# Reading a nanobody interface, mutation by mutation

The target is a winged helix-turn-helix transcriptional regulator from Alphaproteobacteria: MTPKGVKAAEIASRIVAAVPDEKEFALLRKSWTVPILALTATPQRFSGIRSDLTTITDRALSASLVRLEEREWIKRDINMSERQPFPTYCAANTGIQINHAIDLRA

The starting binder is a nanobody: QVQLQESGGGLVQAGGSLRLSCAASGQTFPIVVMGWFRQAPGKEREFVALIDLVLDTPYYADSVQGRFTISRDNAETTVYLQMNSLKPEDTAVYYCAAESSDSSGRSGRFDYWGQGTQVTVSS

Computed backbone of the complex, before any changes:
Amino acid sequence: MTPKGVKAAEIASRIVAAVPDEKEFALLRKSWTVPILALTATPQRFSGIRSDLTTITDRALSASLVRLEEREWIKRDINMSERQPFPTYCAANTGIQINHAIDLRA
Amino acid sequence: QVQLQESGGGLVQAGGSLRLSCAASGQTFPIVVMGWFRQAPGKEREFVALIDLVLDTPYYADSVQGRFTISRDNAETTVYLQMNSLKPEDTAVYYCAAESSDSSGRSGRFDYWGQGTQVTVSS
């Protein structure tokens, strides 16, 4: 038996456990944090995130990425195996824990 | 339509320095990445340096690390490549590349390229 209530409580419990202090709780509550972390399970370019979050403004996306990177919930990476290396954003540390909890919702 | 204009190329002696500039204009959406590639005769175009304009973070190819510095002018969408301790193997056409915030994000290529500026380092 796998009622939705048990799975939702498990996801919420995992997110709470991953966010250890008040400053990080504030970041979790920002409207774009969870959507951005959900998209960045794999490396994403700025423009890819912007395209997938159709109502986000450039300013909101930029500010969100800065805040997430400052807390190391997202890391910037560059794939040097590409002919044209390009910066991408990918969930890291606490952001991986939140992303993983979101993925279990499926 | 975004246009990229390189300047600052030329002839310089080995051990010397040059500063390249790339100015972006015509953008409707913010430019979020800018960088430099180079191509020597008979070789493939190769990455030199880029800067993530959102996080203000530079990246460098191993061959130029410690010698080249990429920087930006916040008031204008312009990036600079300070090239110090130049070697004959740095001889190439240097191209500026950029991505705007509304780019496809999935092409695997930069959307905008300059015409290139020649850098020649004599021994």
């Amino acid at each position: 038996m796998t009622p939705k209530g048990v799975k939702a409580a498990e996801i919420a419990s995992r997110i709470v456990a991953a966010v250890p202090d008040e400053k990080e709780f504030a970041l979790l509550r920002k409207s774009w944090t969870v959507p951005i972390l959900a998209l960045t399970a794999t490396p994403q370019r700025f423009s890819g995130i912007r395209s997938d979050l159709t109502t986000i403004t450039d300013r909101a996306l930029s500010a969100s990425l800065v805040r997430l990177e400052e807390r190391e919930w997202i890391k910037r990476d560059i794939n040097m195996s590409e002919r044209q290396p390009f910066p991408t954003y990918c969930a890291a540390n606490t952001g991986i824990q939140i992303n993983h909890a979101i993925d279990l919702r499926a | 339509q975004v246009q990229l204009q390189e300047s600052g190329g030329g002839l310089v002696q080995a051990g010397g320095s040059l500063r390249l500039s790339c100015a972006a204009s015509g953008q409707t959406f913010p430019i979020v990445v800018m960088g430099w590639f180079r191509q020597a005769p008979g070789k493939e175009r190769e990455f030199v340096a880029l800067i993530d304009l959102v996080l203000d973070t530079p990246y460098y190819a191993d061959s130029v690390q410690g010698r080249f510095t990429i920087s930006r002018d916040n008031a204008e969408t312009t990036v600079y490549l300070q090239m110090n301790s130049l070697k004959p193997e740095d001889t190439a056409v240097y191209y500026c590349a950029a991505e705007s915030s509304d780019s496809s994000g999935r092409s695997g290529r930069f959307d905008y390229w300059g015409q290139g500026t020649q850098v020649t380092v004599s021994s």

The site spans helical target residues such as Phe46, Ser47 and Asp58, strand residues including Arg76, Ile78, Phe86, Pro87 and Tyr89, and loop residues such as Arg45 and Gln84. Numbering is sequential along each chain, with no antibody scheme. Each mutation's effect is inferred from a predicted complex, so structures and outcomes alike are computed, not measured.

## The three binding loops

Round 1. Does mutating glycine 105 to proline in CDR3 improve on the starting design?

Prediction: Yes, and it becomes the best design so far. Glycine only grazes target Arg45, Ser47 and Gly48, whereas proline rests against Gly48. Replacing a flexible glycine may steady the loop.

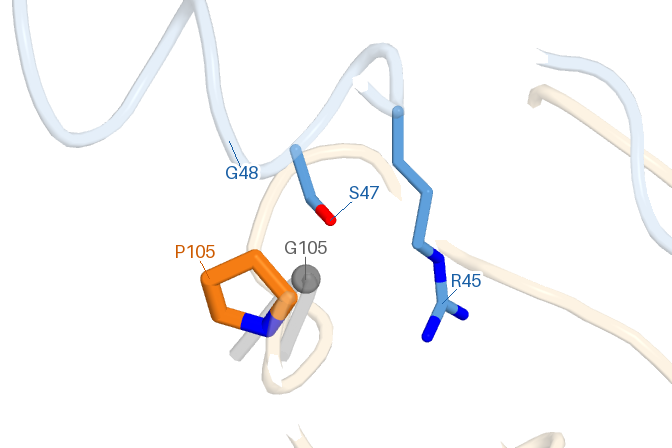
Glycine 105 to proline near target Arg45, Ser47 and Gly48, with the old side chain gray, the new one orange and target residues blue. Dashes in these pictures mark polar contacts in a single prediction; the description keeps to bonds found in a majority of the models.

Round 2. Imagine changing only valine 33 to alanine in CDR1. How does affinity compare with the best design so far?

Prediction: It is comparable, and valine stays. Both side chains touch target Pro87, so a methyl group seems sufficient.

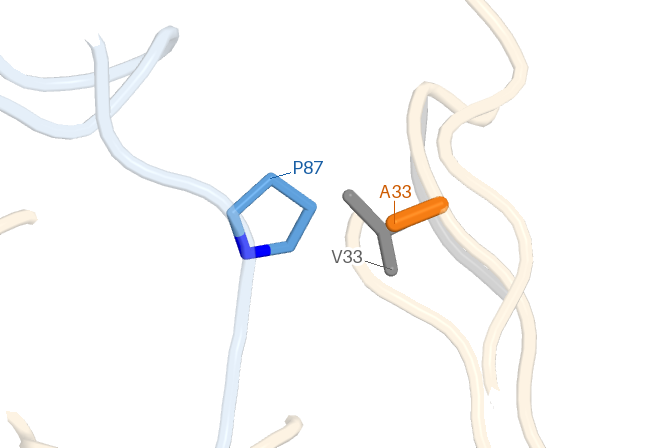
Valine 33 to alanine beside target Pro87.

Round 3. Would aspartate 52 to phenylalanine plus tyrosine 59 to leucine, both in CDR2, make the binder better?

Prediction: Probably not; it looks far worse, with no reliable placement on the target. Asp52 had hydrogen-bonded to target Tyr89, which phenylalanine's side chain cannot do, and Tyr59 had covered target Ile78 and Pro87. Either mutation could be responsible.

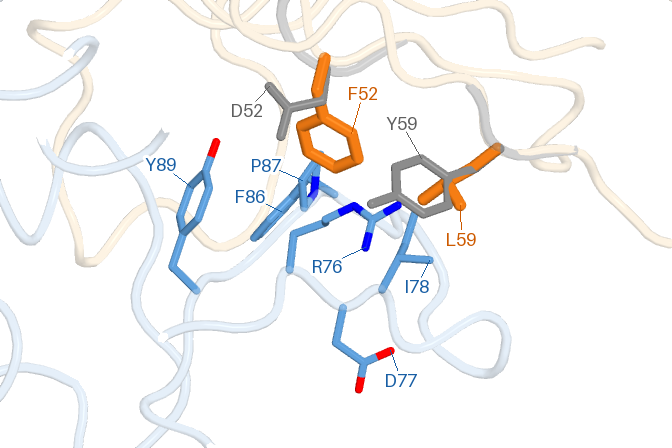
Aspartate 52 to phenylalanine and tyrosine 59 to leucine, laid onto the earlier pose near target Arg76, Ile78, Pro87 and Tyr89.

Round 4. Is leucine 50 to aspartate in CDR2 an improvement?

Prediction: No, a large step backward. Aspartate trades leucine's contacts with target Ile78 and Pro87 for a salt bridge to target Arg76. The binder shifts and loses several CDR1 contacts. A charge probably suits this nonpolar patch poorly.

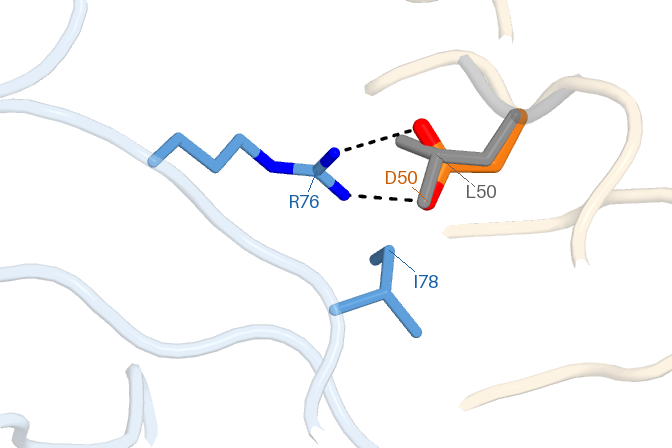
Leucine 50 to aspartate near target Arg76 and Ile78, with the old binder laid onto the new pose.

## CDR3 and the target's Arg45 region

Round 5. Suppose proline 105 to alanine is the only mutation. What happens to affinity?

Prediction: It is roughly unchanged, and proline stays. Contact with target Gly48 gives way to a backbone hydrogen bond with target Arg45. The earlier gain may owe more to removing glycine than to proline's ring.

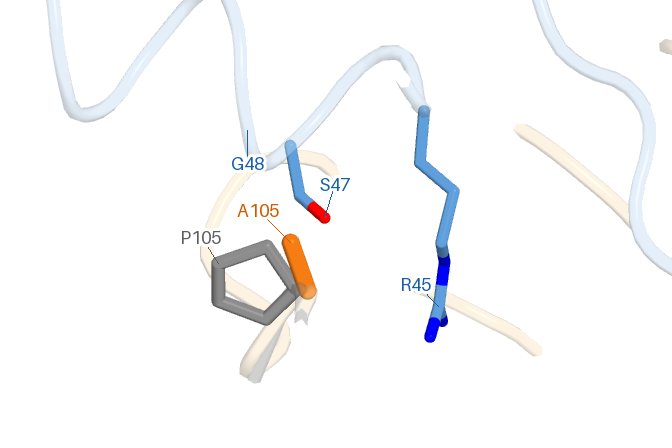
Proline 105 to alanine near target Arg45, Ser47 and Gly48.

Round 6. Would aspartate 102 to asparagine in CDR3 help?

Prediction: Probably, yes, and it is carried forward. Both residues merely brush target Arg50, although binder Pro105 now also meets target Ser47. The contacts do not clearly explain why removing this charge helps.

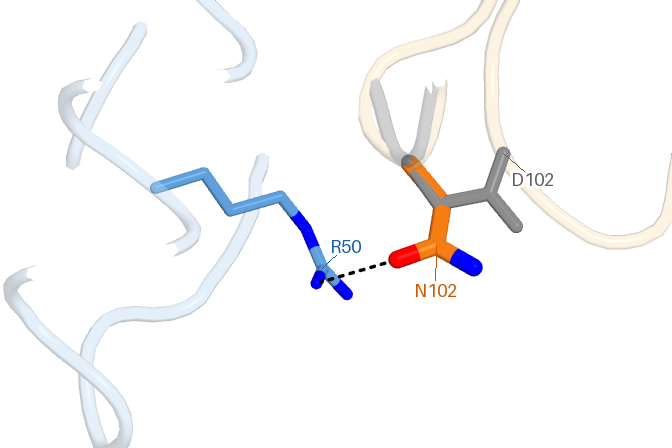
Aspartate 102 to asparagine near target Arg50.

Round 7. Does phenylalanine 110 to asparagine in CDR3 beat the best design so far?

Prediction: No, it falls far behind. The ring had lain against target Gln84 and Phe86. Asparagine instead hydrogen-bonds to target Arg45 and Ser47, and the binder shifts. Those bonds apparently cannot replace a broad aromatic surface.

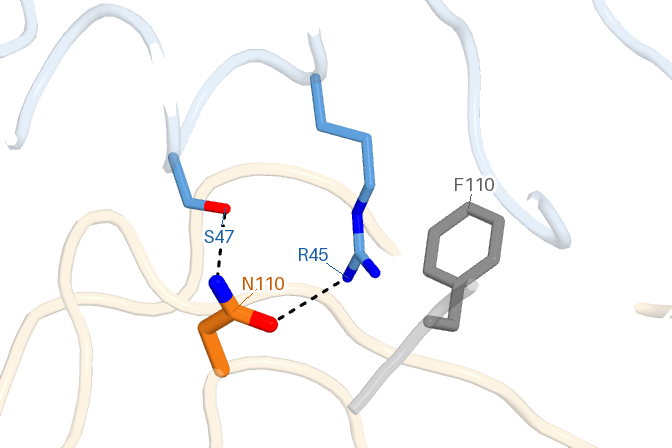
Phenylalanine 110 to asparagine near target Arg45 and Ser47, with the old binder laid onto the new pose.

## Around target Pro87 and Tyr89

Round 8. Picture the binder with valine 33 to threonine. How does its affinity compare?

Prediction: It is about the same, and valine remains. Threonine has a similar shape and keeps the contact with target Pro87, so a little polarity seems tolerable.

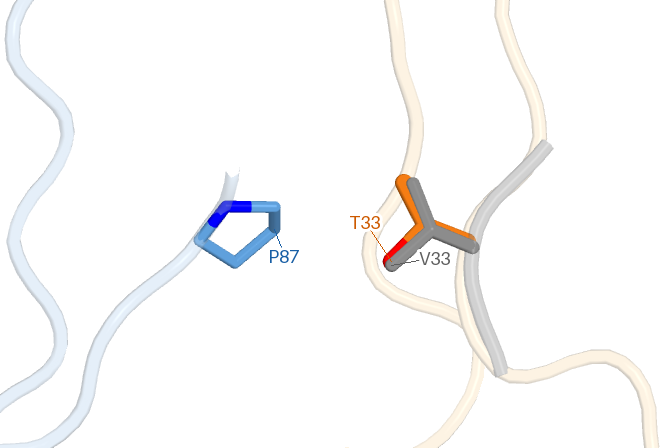
Valine 33 to threonine beside target Pro87.

Round 9. Would leucine 55 to isoleucine in CDR2 make a better binder?

Prediction: Probably not; it looks worse. Leucine reaches target Val66, Glu69, Arg76 and Tyr89, while isoleucine loses Val66 and Tyr89. Branching closer to the backbone probably fills this pocket less well.

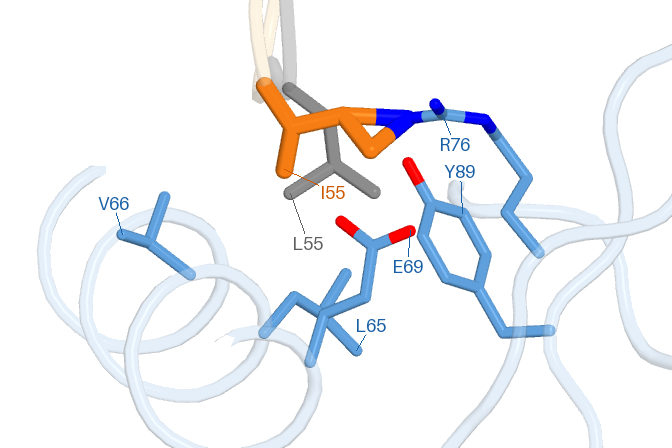
Leucine 55 to isoleucine among target Leu65, Val66, Glu69, Arg76 and Tyr89.

Round 10. Is valine 33 to tryptophan a step forward?

Prediction: No, a large step back. Tryptophan touches target Phe86 as well as Pro87, but binder Phe37 loses target Gln84, and binder Pro105 loses target Arg45 and Ser47. Since smaller residues are tolerated, bulk is the likely problem.

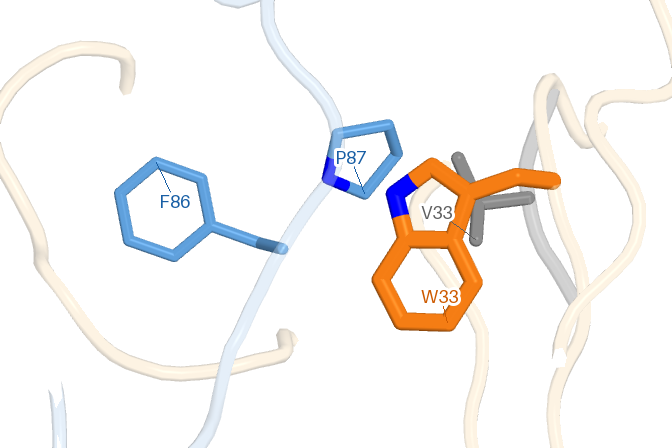
Valine 33 to tryptophan beside target Phe86 and Pro87.

Round 11. Imagine combining leucine 55 to phenylalanine with proline 105 to serine. Where does affinity land?

Prediction: It is comparable, and neither is kept. Phenylalanine retains leucine's partners and adds target Leu65. Serine hydrogen-bonds to target Arg45 but gives up proline's contacts with Ser47 and Gly48. Both may be neutral, or their effects may cancel.

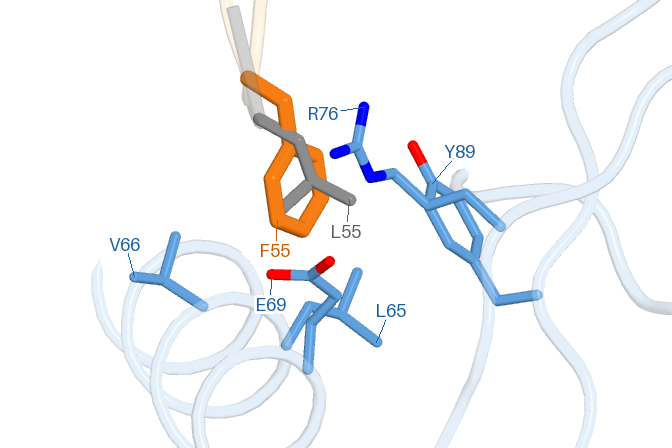
Leucine 55 to phenylalanine among target Leu65, Val66, Glu69, Arg76 and Tyr89.

## CDR2 and CDR3 across the helices and strands

Round 12. Would valine 54 to threonine in CDR2, with glutamate 99 to asparagine in CDR3, improve the binder?

Prediction: Probably not; it looks far worse. Threonine keeps target Phe46 and Ser62 and adds Leu65, but brings a hydroxyl into largely nonpolar surroundings. Asparagine still touches target Phe86 but loses glutamate's salt bridge to Arg45 and hydrogen bond to Ser47. The two effects cannot be separated.

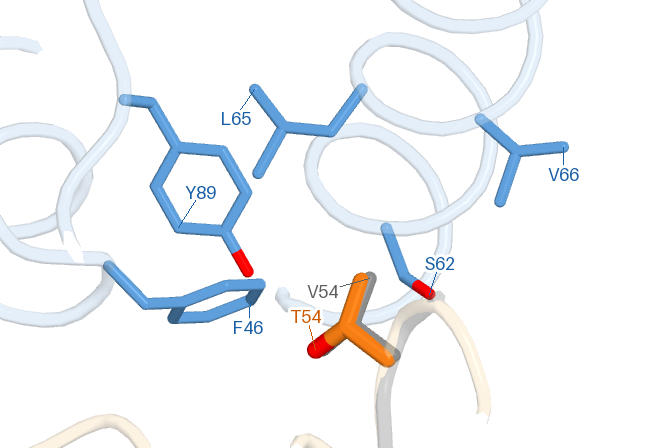
Valine 54 to threonine near target Phe46, Ser62 and Leu65.

Round 13. Does serine 101 to lysine in CDR3 improve on the best design so far?

Prediction: No, it is far worse, and the binder finds no convincing position. Serine had nestled against target Phe46 and hydrogen-bonded to Asp58. Lysine could in principle pair with that aspartate, but is probably too long for the space.

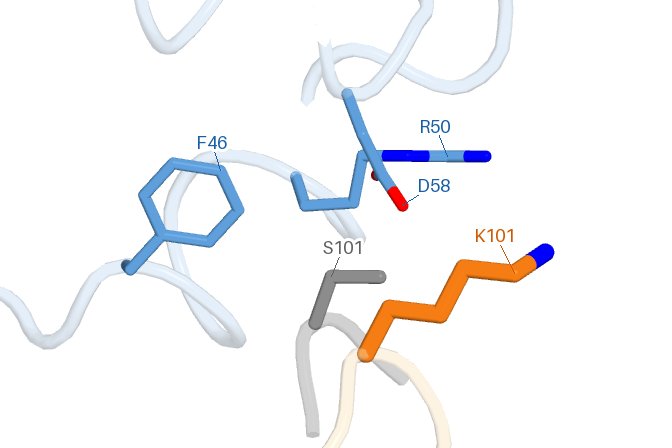
Serine 101 to lysine near target Phe46, Arg50 and Asp58.

Round 14. Consider serine 103 to tyrosine in CDR3. How does affinity respond?

Prediction: It is much lower. The backbone hydrogen bond to target Ser47 disappears, and binder Pro105 loses target Arg45, Ser47 and Gly48. The large ring may push the loop away.

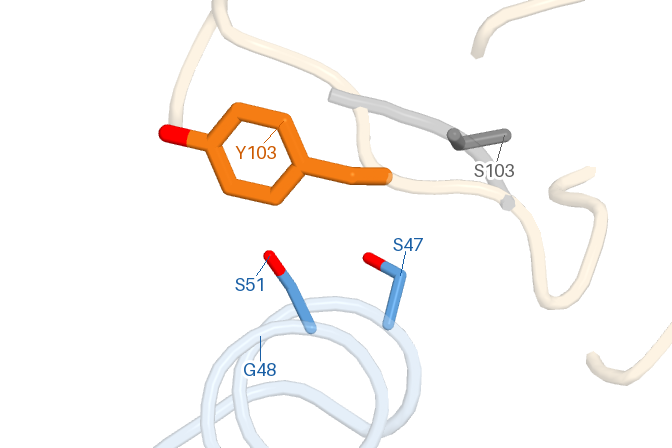
Serine 103 to tyrosine near target Ser47, Gly48 and Ser51.

Round 15. Would glutamate 99 to leucine plus phenylalanine 110 to tyrosine make the binder better?

Prediction: Probably, yes, and both are carried forward. Leucine gives up glutamate's polar bonds but lies against target Arg45 and Phe86. Tyrosine preserves the ring's contacts with target Gln84 and Phe86, and adds contact with Pro85 and a hydrogen bond to its backbone. Neither mutation can be credited alone, but the salt bridge at 99 appears dispensable in this combination.

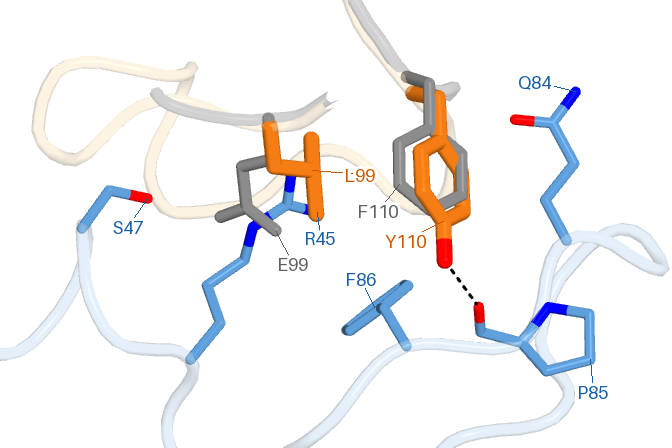
Glutamate 99 to leucine and phenylalanine 110 to tyrosine near target Arg45, Ser47, Gln84, Pro85 and Phe86.

Round 16. Is aspartate 52 to asparagine an improvement?

Prediction: No, a large setback, with no dependable binding arrangement. By now Asp52 forms a salt bridge with target Arg76 alongside its hydrogen bond to Tyr89. Asparagine is similar in size but neutral, suggesting that the charge matters, which also fits round 3.

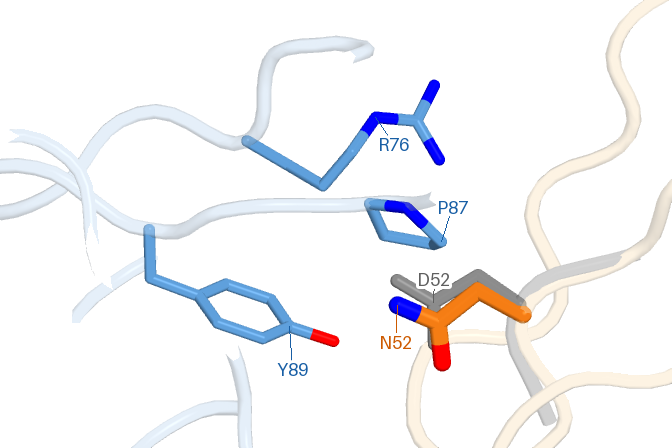
Aspartate 52 to asparagine, laid onto the earlier pose near target Arg76, Pro87 and Tyr89.

Round 17. Imagine serine 104 to aspartate together with arginine 109 to threonine, both in CDR3. How does affinity compare?

Prediction: It is roughly unchanged, and neither is kept. Both positions lose backbone hydrogen bonds to target Arg45, and arginine's salt bridge to target Glu82 goes too. New contacts from binder Phe47, Thr57 and Tyr59 may compensate.

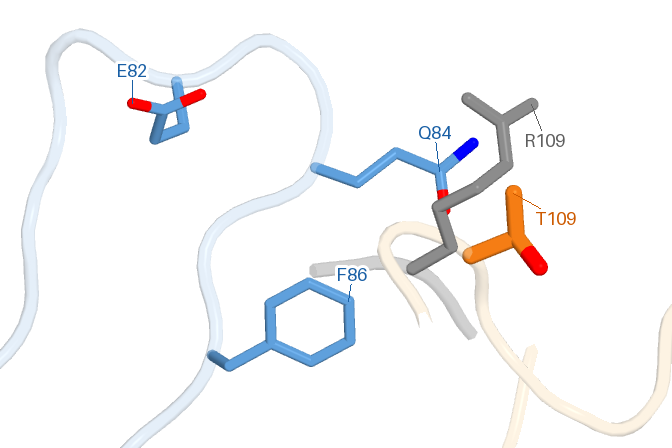
Arginine 109 to threonine near target Glu82, Gln84 and Phe86.

## The whole interface

The best design overall comes from round 15 and carries Leu99, Asn102, Pro105 and Tyr110. It is predicted to be far better than the start, with a confidently modelled interface.

Its sequence is: QVQLQESGGGLVQAGGSLRLSCAASGQTFPIVVMGWFRQAPGKEREFVALIDLVLDTPYYADSVQGRFTISRDNAETTVYLQMNSLKPEDTAVYYCAALSSNSSPRSGRYDYWGQGTQVTVSS

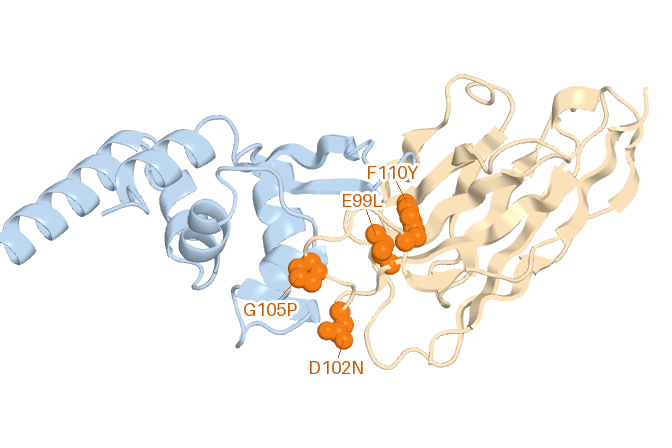
The final complex, with the target pale blue, the binder pale orange and side chains that differ from the start as orange spheres.

In CDR2, the predictions favor aspartate at binder position 52, facing target Arg76 and Tyr89, and nonpolar leucine at 50, over target Ile78 and Pro87. Position 55 suits leucine, or perhaps phenylalanine, reaching target Val66 and Tyr89.

In CDR3, they favor an aromatic ring at 110 against target Gln84 and Phe86, best as tyrosine paired with Leu99. Small serines at 101 and 103 suit the close approach to target Asp58 and Ser47. Asparagine is preferred to aspartate at 102, and proline or alanine to glycine at 105.

The predictions argue against bulk at 33, 101 or 103, a negative charge at 50, a neutral residue at 52, isoleucine at 55 and loss of the ring at 110.